Scientist: The target is profilin: MSWDGWLPFMQSDGTNTCSHECGIFDTQGNPWAKTANCNATAANFADLNKLFNSGMECGVTSMTINNKKYFIIRADKEDKTVEGKCGPGGFCAAKGETFAVIGFYNDASVQPGNNKKQVEKCRGELCKALGQ

The starting minibinder is: NLEELRQEIEFLRFMIGVAKDMYSEALRTGEDPPPGIKAIEQMLVNLTKRLAETERAYEEEERRERERNQ

Here is the predicted structure of the unmutated complex.
């Protein structure tokens, strides 16, 4: 068993589906664990790090991840969260000190608020566990 | 409330199990897991401390509920 044990926690809150694909990565985009189709790249992480550090002011307005173009709708440099949308789908990413977590949803079966809440909770629990 | 504390305890016990398996596998193979075996050790310490604290909170809340029912 590896970091993969954390993935079900990001995918569901026990009642609602929160992510269809998800992953935990170091700050350079190397996975600690990920679902098969969570294929964020190092270039994606270069953009995410700009968004985490500077918010929307960094000028990143979209990102192509998993062959889908996501428009960036929020970047909160205080909370270290980024949210993107692609039609009825989207993602939320949240950063700790040594890692980032990302959850993607593919359609309207997932409420964006549930996706964000669970991604943030996973980041919070990992931070607690890692002493960050 | 007792149900929230119980759920937290179950979560912490599960995550301690995950961390122990990662630690044991790293010792067996000699390969460092990301973000490194020392970080996994710290994770075990932190989770174990949180579990003990949460168990004490559960016992105290259980005692309070018994006293309210007398």

All structures and effects on binding here are computed predictions, not measurements.

Does the binder attach better after Pro34 to Val, Pro35 to Val and Met43 to Leu?

Colleague: No, it is predicted to attach less well. In the starting design, these second-helix residues all touch profilin's Trp3, with the prolines also against its Trp32 and Met43 against its Ala129. The variant has no reliable pose, so its contacts are unknown.

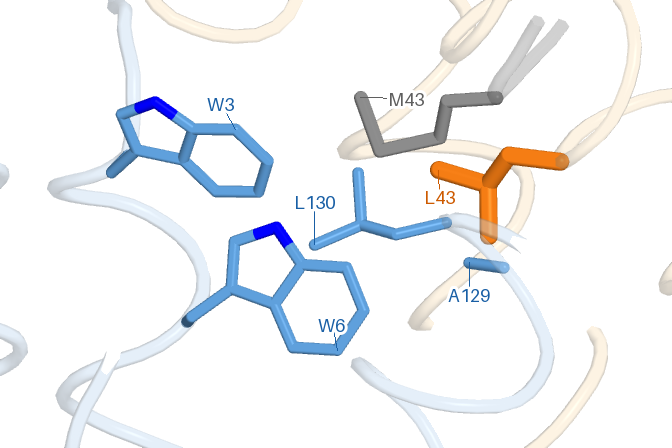
Met43 to Leu, with the old side chain gray, the new one orange, and target Trp3, Trp6, Ala129 and Leu130 blue. Throughout, dashed lines are the polar contacts of just the one model drawn; the description keeps to bonds found in a majority of the models.

Scientist: Is Phe11 to Tyr, Leu47 to Gly and Arg50 to Met an improvement or a regression?

Colleague: A predicted regression, with no dependable placement. Originally, Phe11 rests on target Phe9 and Glu125, Leu47 on target Ala129, and Arg50 forms a salt bridge with that same Glu125. Methionine lacks the charge, and glycine may loosen the helix.

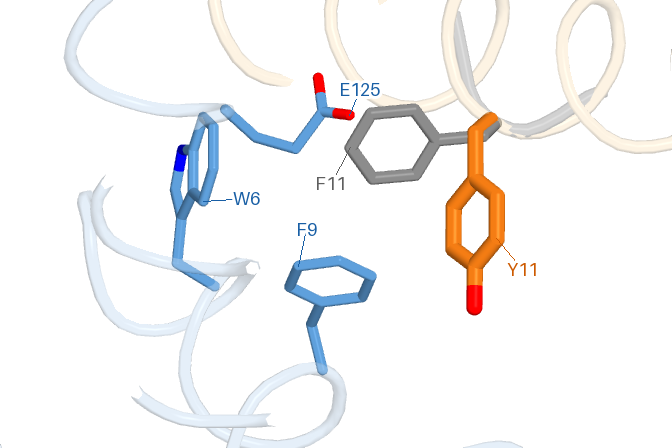
Phe11 to Tyr, overlaid on the earlier pose, near target Trp6, Phe9 and Glu125.

Scientist: Is Phe11 to Lys with Arg50 to Phe likely to strengthen binding?

Colleague: No, weaker binding is expected. The pose is uncertain, but losing the ring against target Phe9 or the charge beside target Glu125 could hurt.

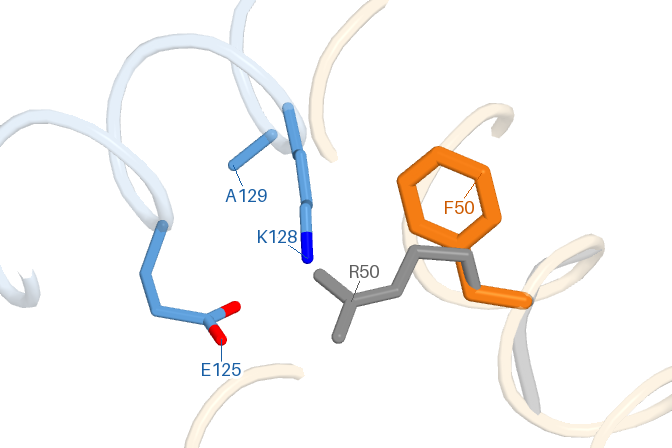
Arg50 to Phe, overlaid on the earlier pose, near target Glu125, Lys128 and Ala129.

Scientist: Does it attach better with Pro35 to Ile and Met43 to Val?

Colleague: No, less well in the prediction, which leaves the placement unresolved. Both original residues lie against target Trp3. Their replacements branch close to the backbone, which may suit this helix poorly.

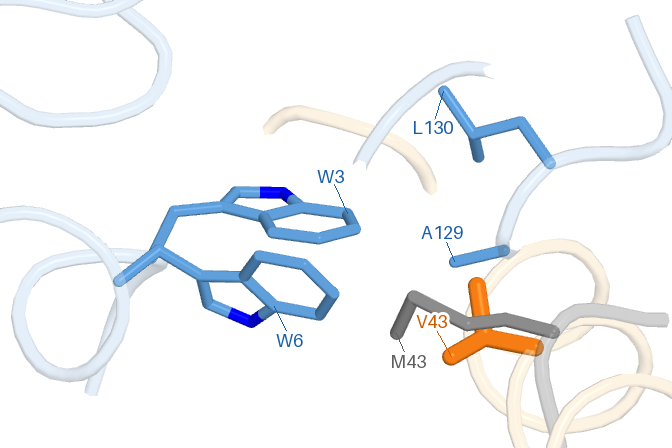
Met43 to Val near target Trp3, Trp6, Ala129 and Leu130.

Scientist: Improvement or regression for Phe11 to Arg, Pro35 to Ser and Arg50 to Gln?

Colleague: A computed regression. Two nonpolar residues touching profilin's aromatic rings turn polar, and the salt-bridging charge disappears. Without a trustworthy pose, the cause stays open.

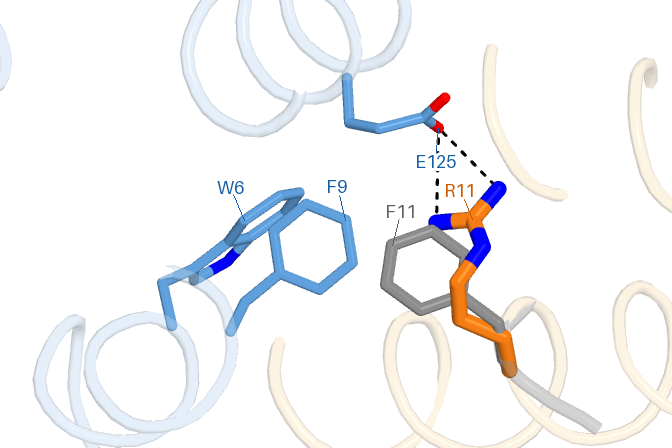
Phe11 to Arg near target Trp6, Phe9 and Glu125.

Scientist: Are Asp21 to Leu and Ala39 to Leu likely to strengthen binding?

Colleague: No, they are predicted to weaken it. Asp21, in the first helix, sits against target Met1, while Ala39, in the second, grazes target Leu130. The leucines may fit poorly, though no reliable pose shows this.

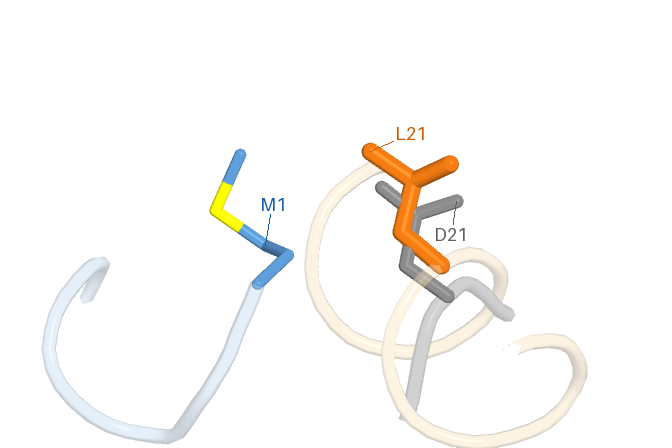
Asp21 to Leu near target Met1.

Scientist: Does Pro35 to Thr with Arg50 to Phe make it attach better?

Colleague: No, modelled attachment is poorer, and the placement is unclear. This step replaces both the proline against target Trp3 and Trp32 and the arginine paired with target Glu125, so neither mutation can be blamed alone.

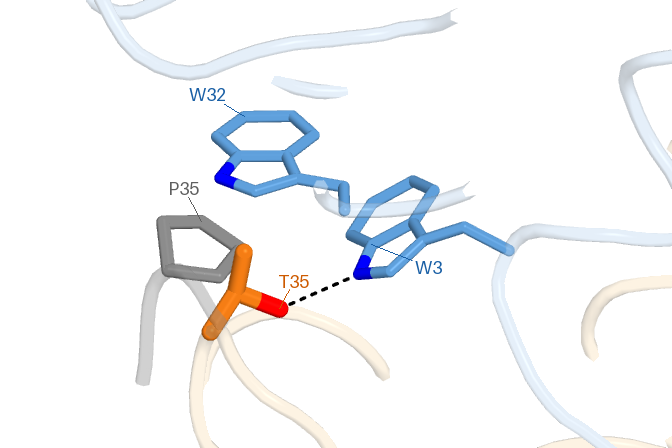
Pro35 to Thr near target Trp3 and Trp32.

Scientist: Is Phe11 to Tyr, Met22 to Lys and Arg50 to His an improvement or a regression?

Colleague: A regression, as modelled. Met22, in the first helix, covers target Ser2 and Trp3, where burying a lysine's charge could be costly. That is only an inference, since the variant cannot be placed reliably.

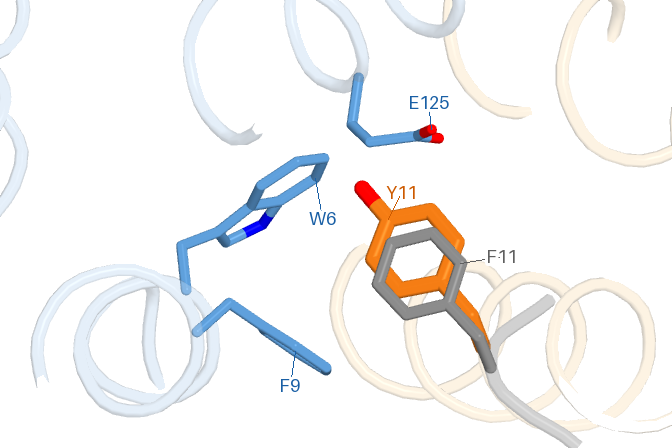
Phe11 to Tyr near target Trp6, Phe9 and Glu125.

Scientist: Is Met15 to Pro with Asp32 to Gln likely to strengthen binding?

Colleague: Yes, predicted binding is far stronger, and this becomes the parent sequence. In the first helix, Pro15 touches target Trp6 as methionine does, and binder Phe14 gains contacts with target Gly5, Trp6 and Phe9. The binder's loop position 32 has no steady contact before or after. Proline may reshape the helix, but the contacts cannot say which mutation helps.

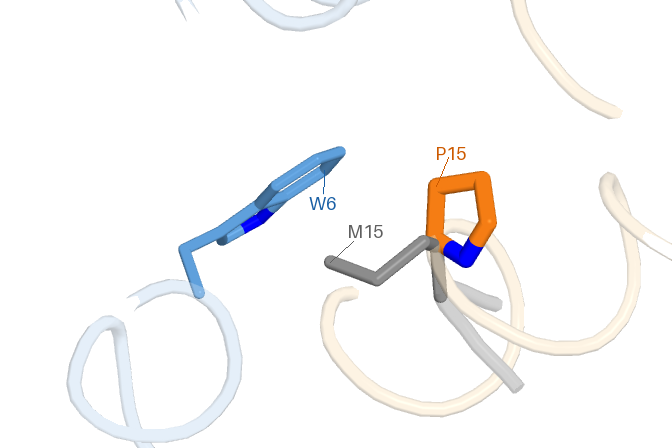
Met15 to Pro near target Trp6.

Scientist: Does it attach better after Pro15 to Met, Pro35 to Thr and Gly36 to Ala?

Colleague: Yes, it is predicted to attach better, making this the parent sequence. The pose shifts. Thr35 trades proline's packing against target Trp3 and Trp32 for hydrogen bonds to target Asp26 and Trp32. Where glycine has no steady contact, Ala36 rests on target Trp32 and hydrogen-bonds through its backbone to target Trp3.

Binder Gln32 now bonds to the backbone of target Trp32, and binder Ala39 reaches target Trp3, while binder Phe11 loses its contacts. The new hydrogen bonds plausibly help, and the binder evidently does not need Pro15 in this setting.

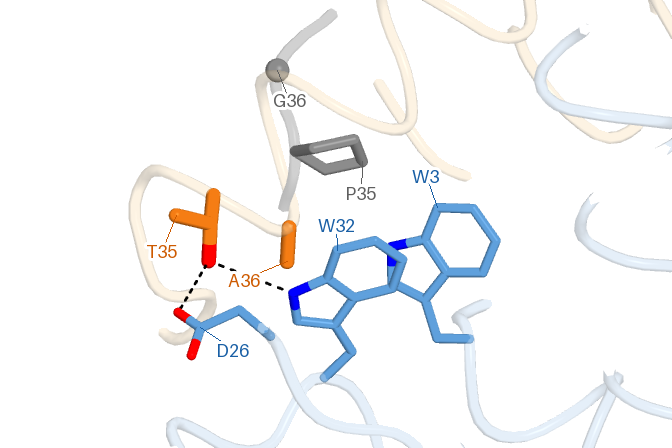
Pro35 to Thr and Gly36 to Ala near target Trp3, Asp26 and Trp32.

Scientist: Against that parent sequence, is Phe11 to Gln, Ser24 to Ala and Asn46 to Ser an improvement or a regression?

Colleague: A large predicted regression. Binder positions 11 and 24 lack steady contacts either way. Asn46, in the second helix, hydrogen-bonds to the backbone of profilin's Lys128 and Ala129 and lies against its Leu130 and Gly131. The shorter serine bonds only to that Gly131's backbone, which may explain some of the loss. Binder Asp21 also loses its hydrogen bond to target Met1.

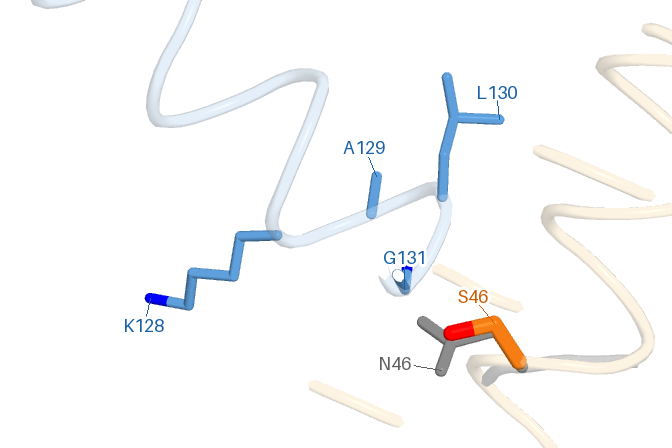
Asn46 to Ser near target Lys128, Ala129, Leu130 and Gly131.

Scientist: Are Gln32 to His, Asn46 to Thr and Arg50 to Lys likely to strengthen binding?

Colleague: No, they are expected to weaken it. His32 loses the bond to target Trp32's backbone, and Lys50 loses arginine's bond to target Lys128's backbone. Thr46 stays in contact but bonds to target Leu130's backbone instead. Binder Asp21 again loses its bond to target Met1, and added contacts at binder positions 22, 35 and 36 apparently do not compensate.

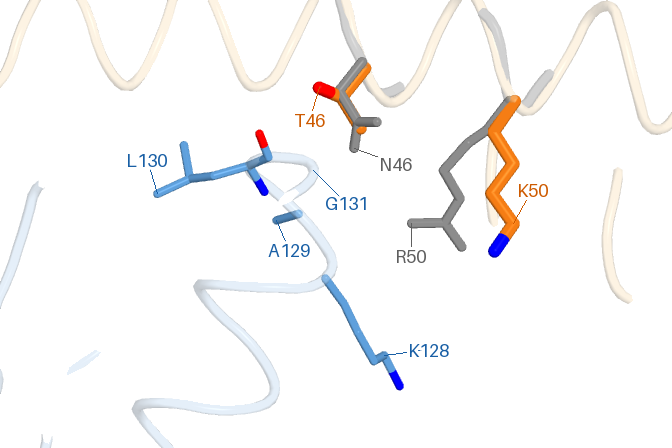
Asn46 to Thr and Arg50 to Lys near target Lys128, Ala129, Leu130 and Gly131.

Scientist: Does it attach better with Ala36 to Leu and Ile40 to Val?

Colleague: No, predicted attachment is far poorer, with no credible pose. In the parent sequence, Ala36 meets target Trp3 and Trp32, and Ile40 leans on target Trp3. Leucine may crowd the rings, while valine may leave a gap.

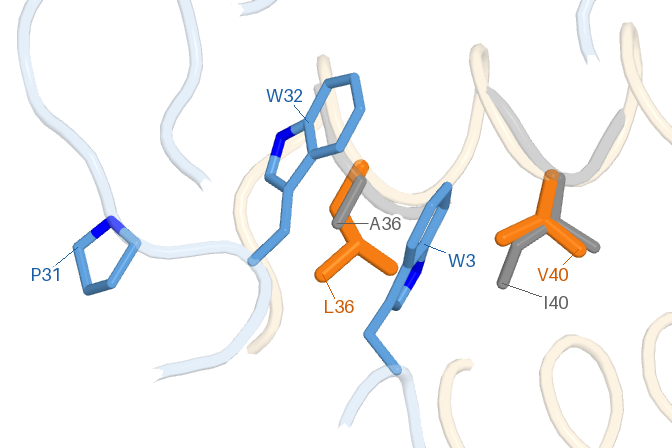
Ala36 to Leu and Ile40 to Val near target Trp3, Pro31 and Trp32.

Scientist: Improvement or regression for Gln42 to Arg with Arg50 to Glu?

Colleague: A computed regression. Gln42 only brushes target Leu130, whereas Arg42 forms a salt bridge with profilin's Glu97 and bonds to its backbone at Leu130 and Gly131. Glu50, however, loses the bond to target Lys128 and has no steady contact, which may outweigh those gains.

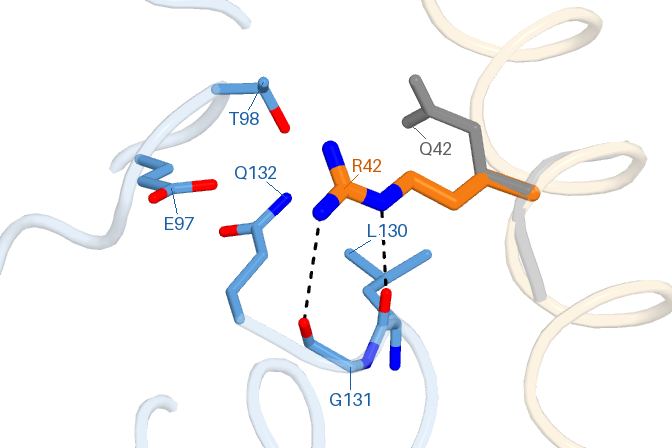
Gln42 to Arg near target Glu97, Leu130 and Gly131.

Scientist: Are Gln32 to Asn, Thr35 to Phe and Leu47 to Ala likely to strengthen binding?

Colleague: No, much weaker binding is predicted, and the placement is uncertain. Phenylalanine cannot replace threonine's side-chain hydrogen bonding near target Asp26 and Trp32, and asparagine may fall short of the latter's backbone. Leu47 only skims target Ala129, though its mutation could also contribute.

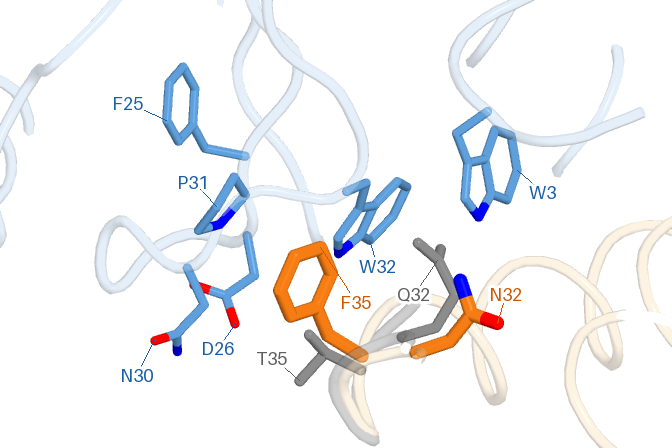
Thr35 to Phe and Gln32 to Asn, overlaid on the earlier pose, near target Trp3, Asp26 and Trp32.

Scientist: Does it attach better after Pro33 to Ile and Ala39 to Phe?

Colleague: No, far less well in the prediction. The loop's Pro33 lightly touches target Asn30, Pro31 and Trp32, and Ala39 nestles against target Trp3 and Trp32. A looser loop or a colliding ring could explain it, but there is no dependable pose to check.

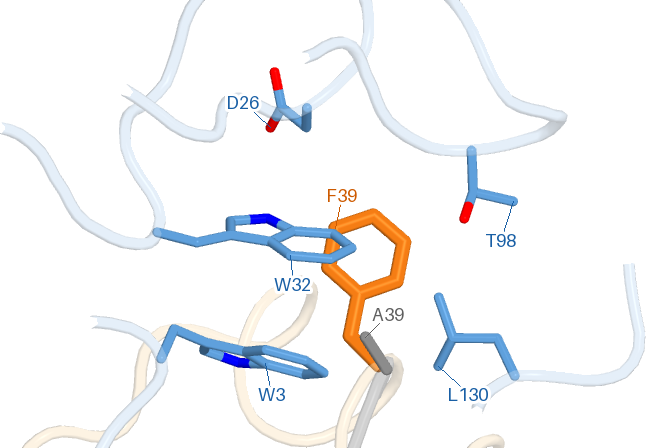
Ala39 to Phe, overlaid on the earlier pose, near target Trp3, Trp32 and Leu130.

Scientist: Which design is best overall?

Colleague: The one carrying Asp32 to Gln, Pro35 to Thr and Gly36 to Ala, with Met15 restored. It has a confidently modelled interface and is predicted to bind far better than the start: NLEELRQEIEFLRFMIGVAKDMYSEALRTGEQPPTAIKAIEQMLVNLTKRLAETERAYEEEERRERERNQ

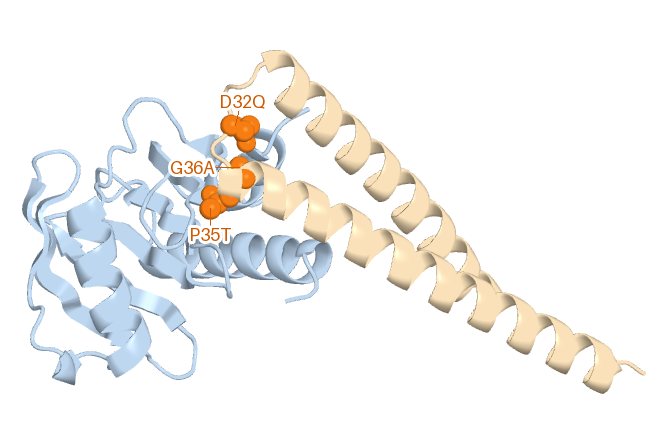
The final complex, with the target pale blue, the binder pale orange and side chains that differ from the start as orange spheres.

Scientist: What does profilin want from a binder?

Colleague: The predictions favor a close fit around profilin's Trp3 and Trp32, with small alanines at binder positions 36 and 39 and nonpolar bulk from binder Met22, Ile40 and Met43. Binder Met15 and Val18 cover target Trp6 and Met1, respectively.

They also favor hydrogen bonds around that patch: binder Thr35 to target Asp26 and Trp32, and binder Asp21, Gln32, Asn46 and Arg50 to profilin's backbone. Context matters, since Thr35 also appears in a losing variant.

They disfavor variants that enlarge binder positions 36 or 39, put a ring at 35, shorten Gln32 or Asn46, or replace Arg50. Every step combines mutations, so each of these preferences remains an inference.